How does a binder grip a surface where greasy side chains sit among charges of both signs? Covering the nonpolar atoms pays, but any polar group stripped of water needs a new partner. That is the problem posed by our target, the ribonuclease VapC from Myxococcales.

Here is the target: MTVASTQLLLDTNILVHIFRGRTAAAVLERKYQFGQRSPRPAISVVSKGEILSLALQFGWGTDKVTRVEDTLARMPTVDISSRVVHDAYARLDHASTTQGITMGKNDLWIAASALVVDATLLTMDDDFGHLVPQGLRLERVQEAALRSEP

And here is the starting binder, a nanobody: QVQLVESGGGSVQAGGSLRLSCAASGRTDIIIAMAWFRQAPGKERENVAVIHTVNGITYYAESVKGRFTISRDNAKNTVYLQMNSLKPEDTAVYYCAAKSVFSRGPYGEEAYDYWGQGTQVTVSS

A model of the two together, with the target as the first chain:
């Protein structure tokens, strides 16, 4: 199929790097062209809760939290209330359990969100690899690729 | 447990238009994408257009971009392909296909679990 670029769905750890580091955000934008993509990168609604929880844990100030909220409000968001997402979640959880792999529940919801919108999950974790045979498309970002500035 | 029935094929002069329809029935709640494929005699089947059911995003093959439009009527579980400015090279059997949430295939026709029987489109010069 000669379709234009597929949609990306961003895992929470990608969002964390975008919000915490100017260098990591610039590297990610340069590589994945988030602002230039059509369709725009999506997130799971689960990641909205996670990033706001992390904002509290990191003690982010009001101005930064406002910018985070504004960014999240502009992102296409995959809700988890529909039956199709529930079916995806159940299949991915069952596949993991059958292989003896324990996954975090939020990771399962994020992977299910990517499946149902036929997106590529962009993540820094290697915990998703066993789900690729279930139809999950996966792009792993390695820490070294984000080049921390001294 | 999903059935797909195409309609709207036929013969038309070059430059003309046709609208294909694909009605889905059965367990349509598991469908995450619907697509049109086509196969000309002696050629491999190719993806023409895709519409995703959750977010409405569409994709088109370069050969049809700007001329064909895929759309969906959620209330009727029906997908349409509006084909304008038809050319003789658009002559093919057109297939409706659906990808379920249970699909394990990569992107491409192998990812589609359900297929219609096809409808012939013939464009004469």
């Amino acid at each position: 199929m000669t379709v234009a670029s597929t949609q990306l769905l961003l895992d929470t750890n990608i969002l964390v790097h975008i919000f915490r580091g100017r260098t990591a955000a610039a590297v990610l934008e340069r590589k994945y062209q988030f602002g230039q993509r059509s369709p725009r990168p999506a997130i799971s609604v689960v990641s909205k809760g996670e990033i706001l929880s992390l904002a509290l844990q990191f003690g982010w100030g009001t101005d930064k939290v406002t910018r985070v909220e504004d960014t999240l409000a502009r992102m296409p968001t995959v809700d988890i209330s529909s039956r199709v997402v529930h079916d995806a979640y159940a299949r991915l959880d069952h596949a993991s359990t059958t292989q003896g792999i324990t996954m975090g529940k939020n990771d399962l919801w994020i992977a299910a969100s990517a499946l149902v919108v036929d997106a590529t999950l962009l993540t820094m974790d290697d915990d998703f690899g066993h789900l690729v045979p279930q139809g999950l498309r996966l792009e792993r970002v390695q820490e070294a690729a984000l080049r921390s500035e001294p | 447990q999903v059935q797909l029935v195409e309609s709207g094929g036929g013969s038309v002069q070059a430059g003309g238009s046709l609208r294909l329809s694909c009605a889905a029935s059965g367990r349509t709640d598991i469908i995450i994408a619907m697509a049109w494929f086509r196969q000309a005699p002696g050629k491999e089947r190719e993806n023409v257009a895709v519409i995703h059911t959750v977010n409405g995003i569409t994709y088109y093959a370069e050969s049809v971009k700007g001329r064909f439009t895929i759309s969906r009527d959620n209330a009727k579980n029906t997908v349409y392909l509006q084909m304008n400015s038809l050319k003789p090279e658009d002559t093919a059997v057109y297939y409706c296909a659906a990808k379920s949430v249970f699909s394990r295939g990569p992107y491409g026709e192998e990812a589609y679990d359900y297929w219609g029987q096809g409808t012939q489109v013939t464009v004469s010069s």

Every structure and change in binding is computed, not measured. Numbering runs sequentially along each chain, without an antibody scheme.

## Mutant 1: R104K

We begin in the binder's CDR3 loop, where R104 sits near another positive charge, target R91. The substitution R104K is predicted to strengthen binding, so this mutant becomes the current lead. The lysine rests against target Q134, probably easing the repulsion from R91.

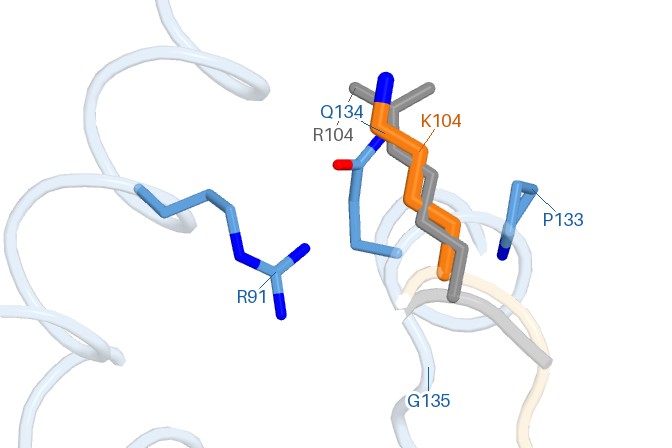
R104K beside target R91 and Q134, with the old side chain gray, the new one orange and target residues blue. Only one of the repeated predictions is pictured each time, with dashes for its possible hydrogen bonds; the description keeps to bonds found in a majority of the models.

## Mutant 2: H52I and K99R

H52 in CDR2 hydrogen-bonds to target D118, and K99 in CDR3 forms a salt bridge with it. Once H52I and K99R are in the sequence, predicted affinity is higher, and we keep both.

I52 lies against target V117 and D118, while R99 retains the bridge and adds a hydrogen bond to the backbone of target G135. Binder N55 loses its contacts with target Q7 and V117. Either nonpolar packing or arginine's reach could explain the gain.

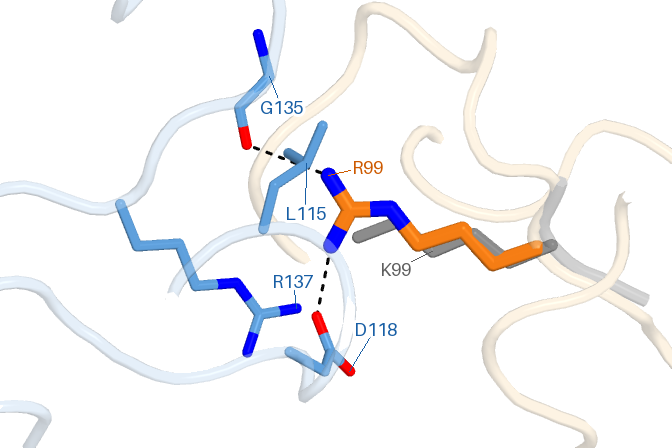
K99R with target D118, G135 and R137.

## Mutant 3: Y112H

Y112, in CDR3, only grazes target D118. Y112H gives a far worse predicted binder, and we discard it. No reliable bound arrangement emerges, and so faint a contact does not explain why.

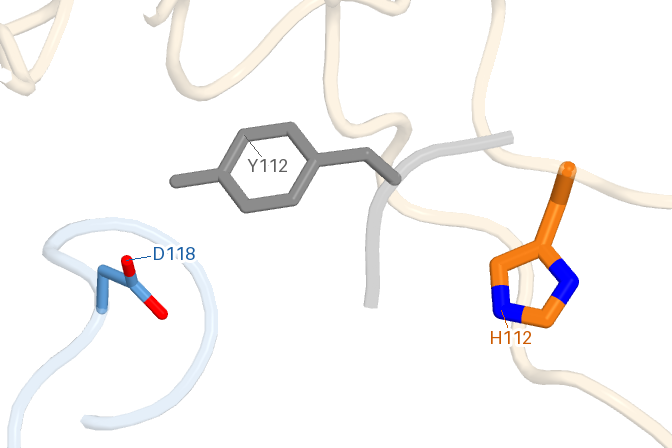
Y112H near target D118, overlaid on the earlier design's pose.

## Mutant 4: Y59F

Y59 in CDR2 leans on target T6 and P39 and hydrogen-bonds to the backbone of Q7. When Y59F enters the current lead, modelled binding is greatly weakened, so tyrosine stays. The ring still finds target V3, S5 and P39, which suggests that the missing hydroxyl and its hydrogen bond are what matter.

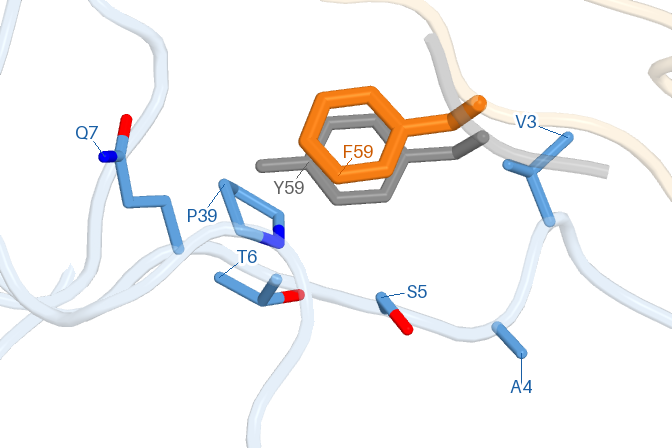
Y59F among target V3, S5, T6, Q7 and P39.

## Mutant 5: I52E, R99H and F102L

Binder I52 touches target V117 and D118, R99 pairs with D118, and F102 in CDR3 covers target D87 and R91. The predicted effect of these substitutions is a large reduction in binding, and none is kept.

The mutant cannot be placed with confidence. Glutamate may repel D118, and a mostly neutral histidine would probably forfeit the salt bridge, but we cannot apportion the blame.

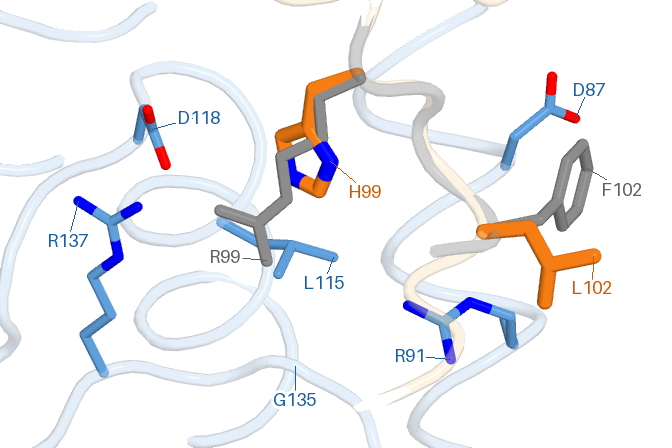
F102L and R99H on the earlier design's pose, with target D87, R91 and D118.

## Mutant 6: I57N

I57 in CDR2 rests on target P39. Once I57N is made, the computed interaction is strengthened, and we have a new lead.

Asparagine keeps the P39 contact and hydrogen-bonds to target Q7, while binder N55 regains Q7 and V117. This small polar network seems to outweigh the losses, which include the hydrogen bonds from Y59 and R99 to the target's backbone.

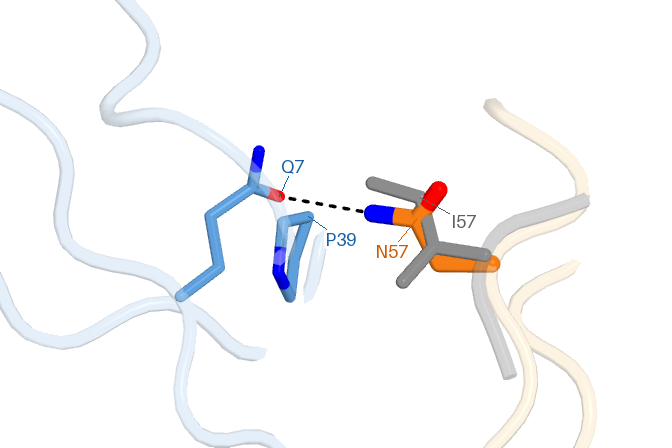
I57N beside target Q7 and P39.

## Mutant 7: N57V

Now that same asparagine, touching target Q7 and P39, becomes valine. This CDR2 substitution is predicted to weaken binding, so N57 stays. Valine reaches P39 but, like isoleucine, has no polar group for Q7, the likely reason both trail asparagine. Binder Y59 also loses the hydrogen bond it now makes to target S5.

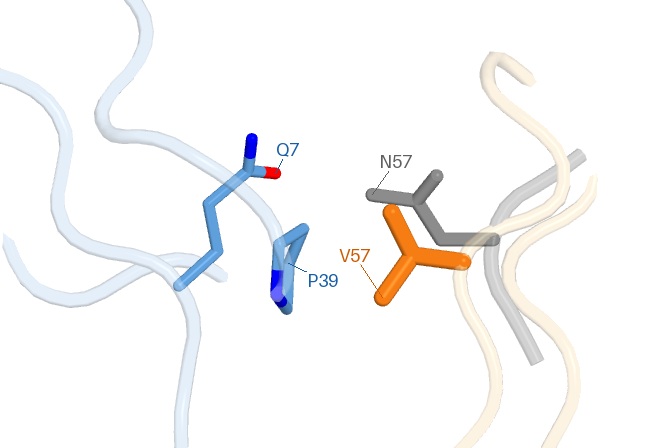
N57V beside target Q7 and P39.

## Mutant 8: Y59F, F102Y and P106I

In the current lead, Y59 hydrogen-bonds to target S5, F102 meets target D87, and P106 in CDR3 meets target R137. With all three substitutions in place, expected affinity is lower, and we set them aside.

Y102 shifts to target R91, and I106 gains a backbone hydrogen bond to R137. However, F59 cannot bond to S5, and binder N55 lets go of target Q7 and V117. Those losses plausibly dominate.

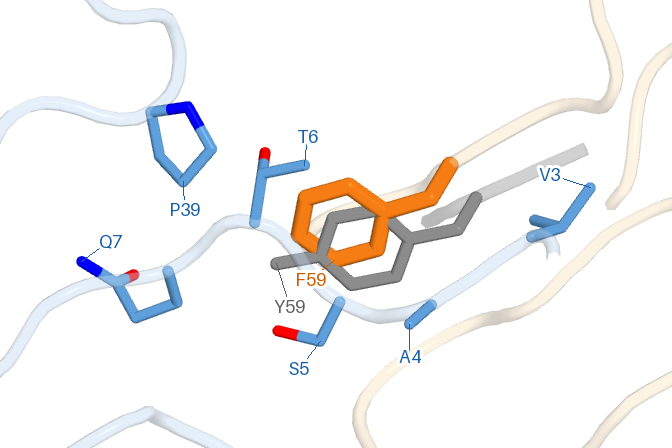
Y59F with target S5, T6 and P39.

## Mutant 9: I52K, F102L and G105F

I52 sits on target V117, F102 on target D87, and G105 in CDR3 just skims target P133 through G135. Together these substitutions make a far worse binder by prediction, and the lead stands. No dependable complex is found; a charge against valine or crowding where glycine was could be responsible.

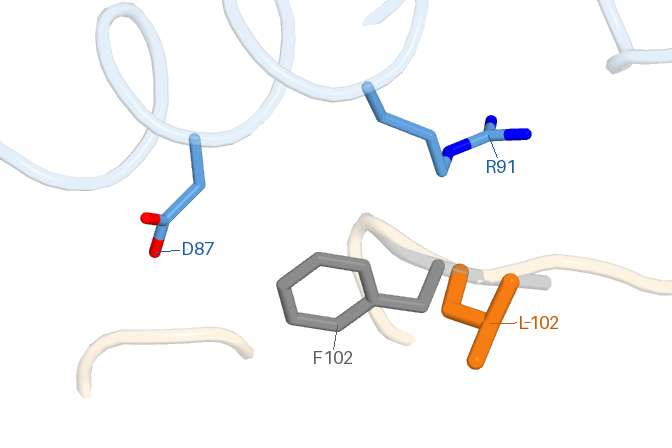
F102L overlaid on the earlier design's pose, near target D87 and R91.

## Mutant 10: F102Y

Here F102, lying against target D87, changes by itself. When F102Y is introduced, predicted binding is essentially unchanged, and we retain phenylalanine. Tyrosine touches both D87 and R91 on the target, but its hydroxyl apparently adds nothing useful.

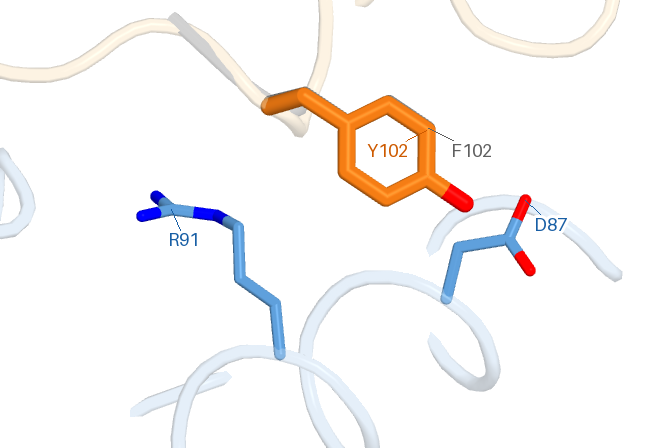
F102Y with target D87 and R91.

## Mutant 11: K104F

K104 now only brushes target R91, P133 and Q134. The computed effect of K104F is a steep drop in binding, so lysine remains. The ring settles on Q134, and binder I32 picks up target V84, so the contacts do not explain the drop. Perhaps this position prefers a slender side chain, since arginine also trails lysine.

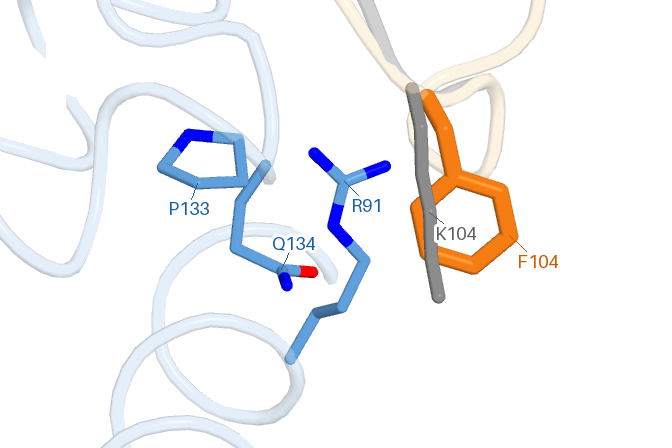
K104F beside target R91, P133 and Q134.

## Mutant 12: S103N and P106I

In CDR3, S103 makes a backbone hydrogen bond to target R91, and P106 rests on target R137. Once both substitutions are made, the modelled interaction is about the same, and the lead does not change. N103 loses that bond, while I106 adds contact with target G135 and K104 with target Q134. Gains and losses may simply cancel.

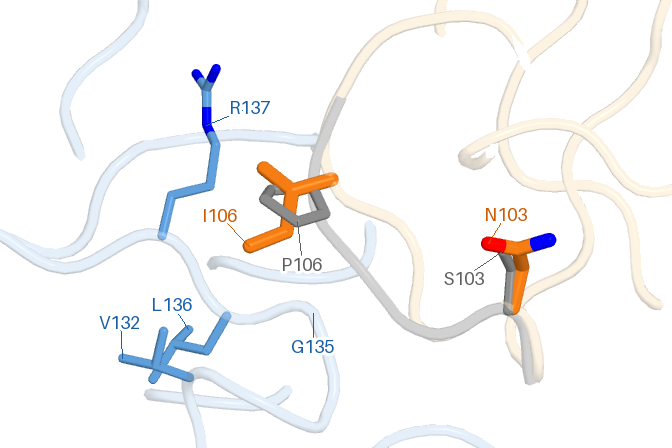
P106I and S103N, with target G135 and R137.

## Mutant 13: V101K

V101 nestles against V84, D87 and A88 on a target helix, and its backbone hydrogen-bonds to target R91. This CDR3 substitution is predicted to weaken binding severely, and we drop it. There is no trustworthy structure to inspect, but a long, charged lysine probably fits poorly in a small, largely nonpolar site.

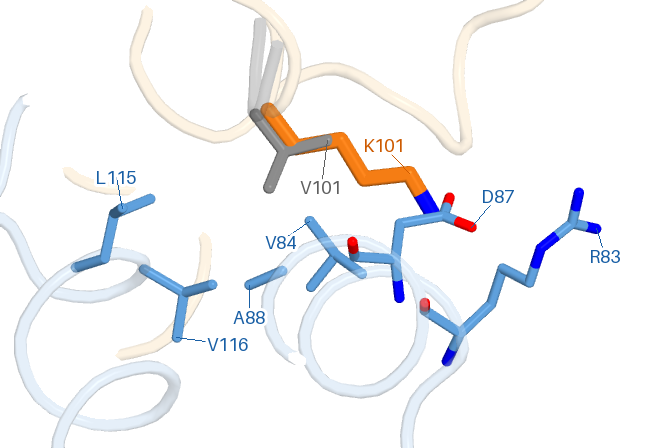
V101K on the earlier design's pose, among target V84, D87 and A88.

## Mutant 14: I32M, Y59F and F102L

I32 in CDR1 touches target V116, Y59 bonds to target S5, and F102 contacts target D87. With these substitutions in the sequence, computed affinity is lower, and none goes forward.

M32 extends to target D118, but F59 lacks the S5 bond, L102 hardly reaches the target, and N55 loses its bond to target Q7. Any of these could contribute.

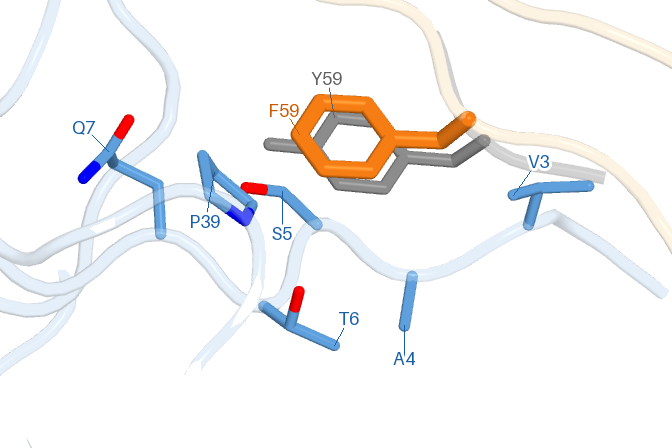
Y59F near target S5, Q7 and P39.

## Mutant 15: S103N, P106I and Y107D

S103 and P106, which contact target R91 and R137 respectively, now change along with Y107, a CDR3 residue with no stable partner on the target. The prediction is a better binder, and all three join the current lead.

D107 forms a salt bridge with R137 and touches target T2, while I106 makes a backbone hydrogen bond to R137. N103 keeps only glancing contacts. Because the other two substitutions together are neutral on the same lead, Y107D makes the difference here, probably by supplying the opposite charge.

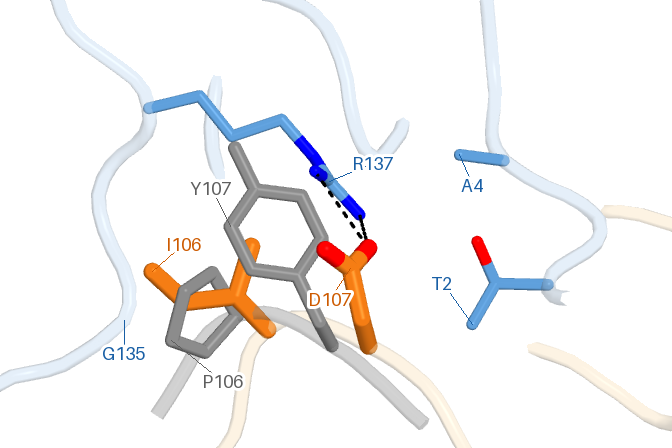
P106I and Y107D with target T2, G135 and R137.

## Mutant 16: Y59F and F102Y

Y59 still hydrogen-bonds to target S5, and F102 still lies on target D87. Judged against the current lead, the expected effect of this pair is reduced binding, so neither is kept.

Y102 adds contact with target R91, but the S5 bond disappears, as does the bond from I106 to target R137. Given how each substitution behaves alone, Y59F is the likelier cause.

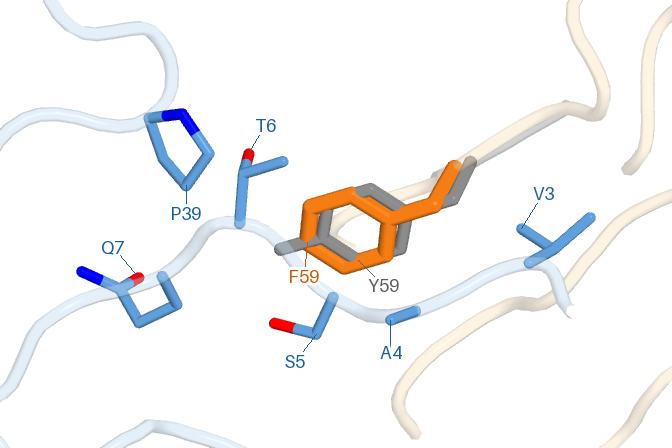
Y59F alongside target S5 and P39.

## Mutant 17: N55A

N55 in CDR2 hydrogen-bonds to target Q7 and leans on target V117. Once N55A is made, the predicted interaction is badly undermined, and asparagine stays. The binder's placement becomes uncertain, plausibly because a methyl group can neither bond to Q7 nor fill the same space.

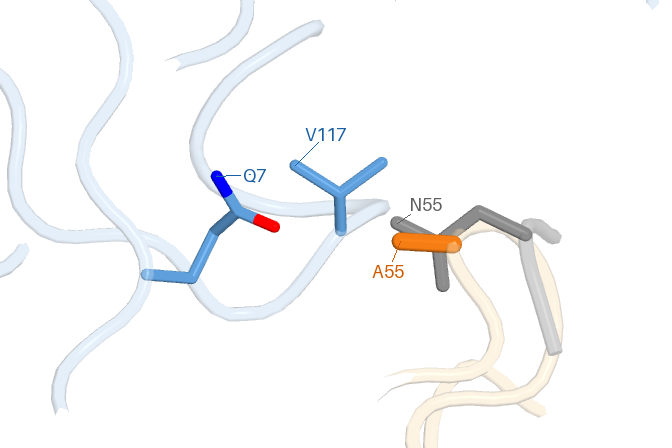
N55A overlaid on the earlier design's pose, beside target Q7 and V117.

## What this target wants

Our best design is mutant 15, which carries H52I, I57N, K99R, S103N, R104K, P106I and Y107D. It is predicted to bind far better than the starting nanobody, with a confidently modelled interface.

Here is its sequence: QVQLVESGGGSVQAGGSLRLSCAASGRTDIIIAMAWFRQAPGKERENVAVIITVNGNTYYAESVKGRFTISRDNAKNTVYLQMNSLKPEDTAVYYCAARSVFNKGIDGEEAYDYWGQGTQVTVSS

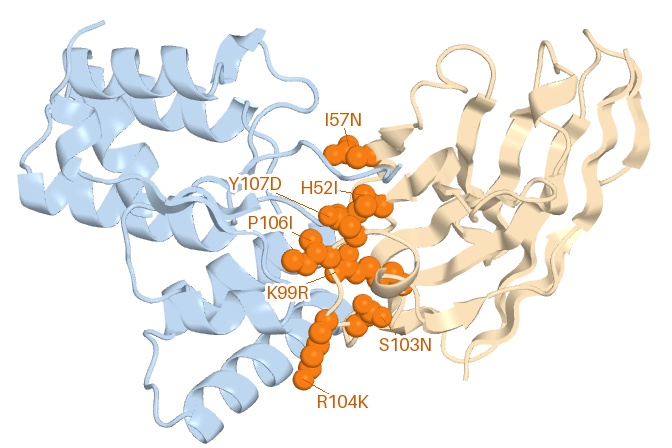
The final complex, with the target pale blue, the binder pale orange and side chains that differ from the start as orange spheres.

The predictions favor aliphatic side chains over the target's nonpolar patches: binder I32, I52 and V54 across target V116 and V117, and binder V101 against target V84 and A88. Beside these they favor hydrogen bonds, from N55 and N57 to target Q7 and from Y59 to target S5. Two salt bridges complete the fit, joining R99 to target D118 and D107 to target R137. Binder position 102 accepts phenylalanine or tyrosine, and lysine is the best of the three residues tried at 104.

The predictions argue against removing the polar groups at binder positions 55, 57 and 59, against lysine at 101 and, less certainly, against a charge at 52. They also warn us not to assume that a lightly touching residue is free to change, since Y112H and K104F both carry a large computed cost.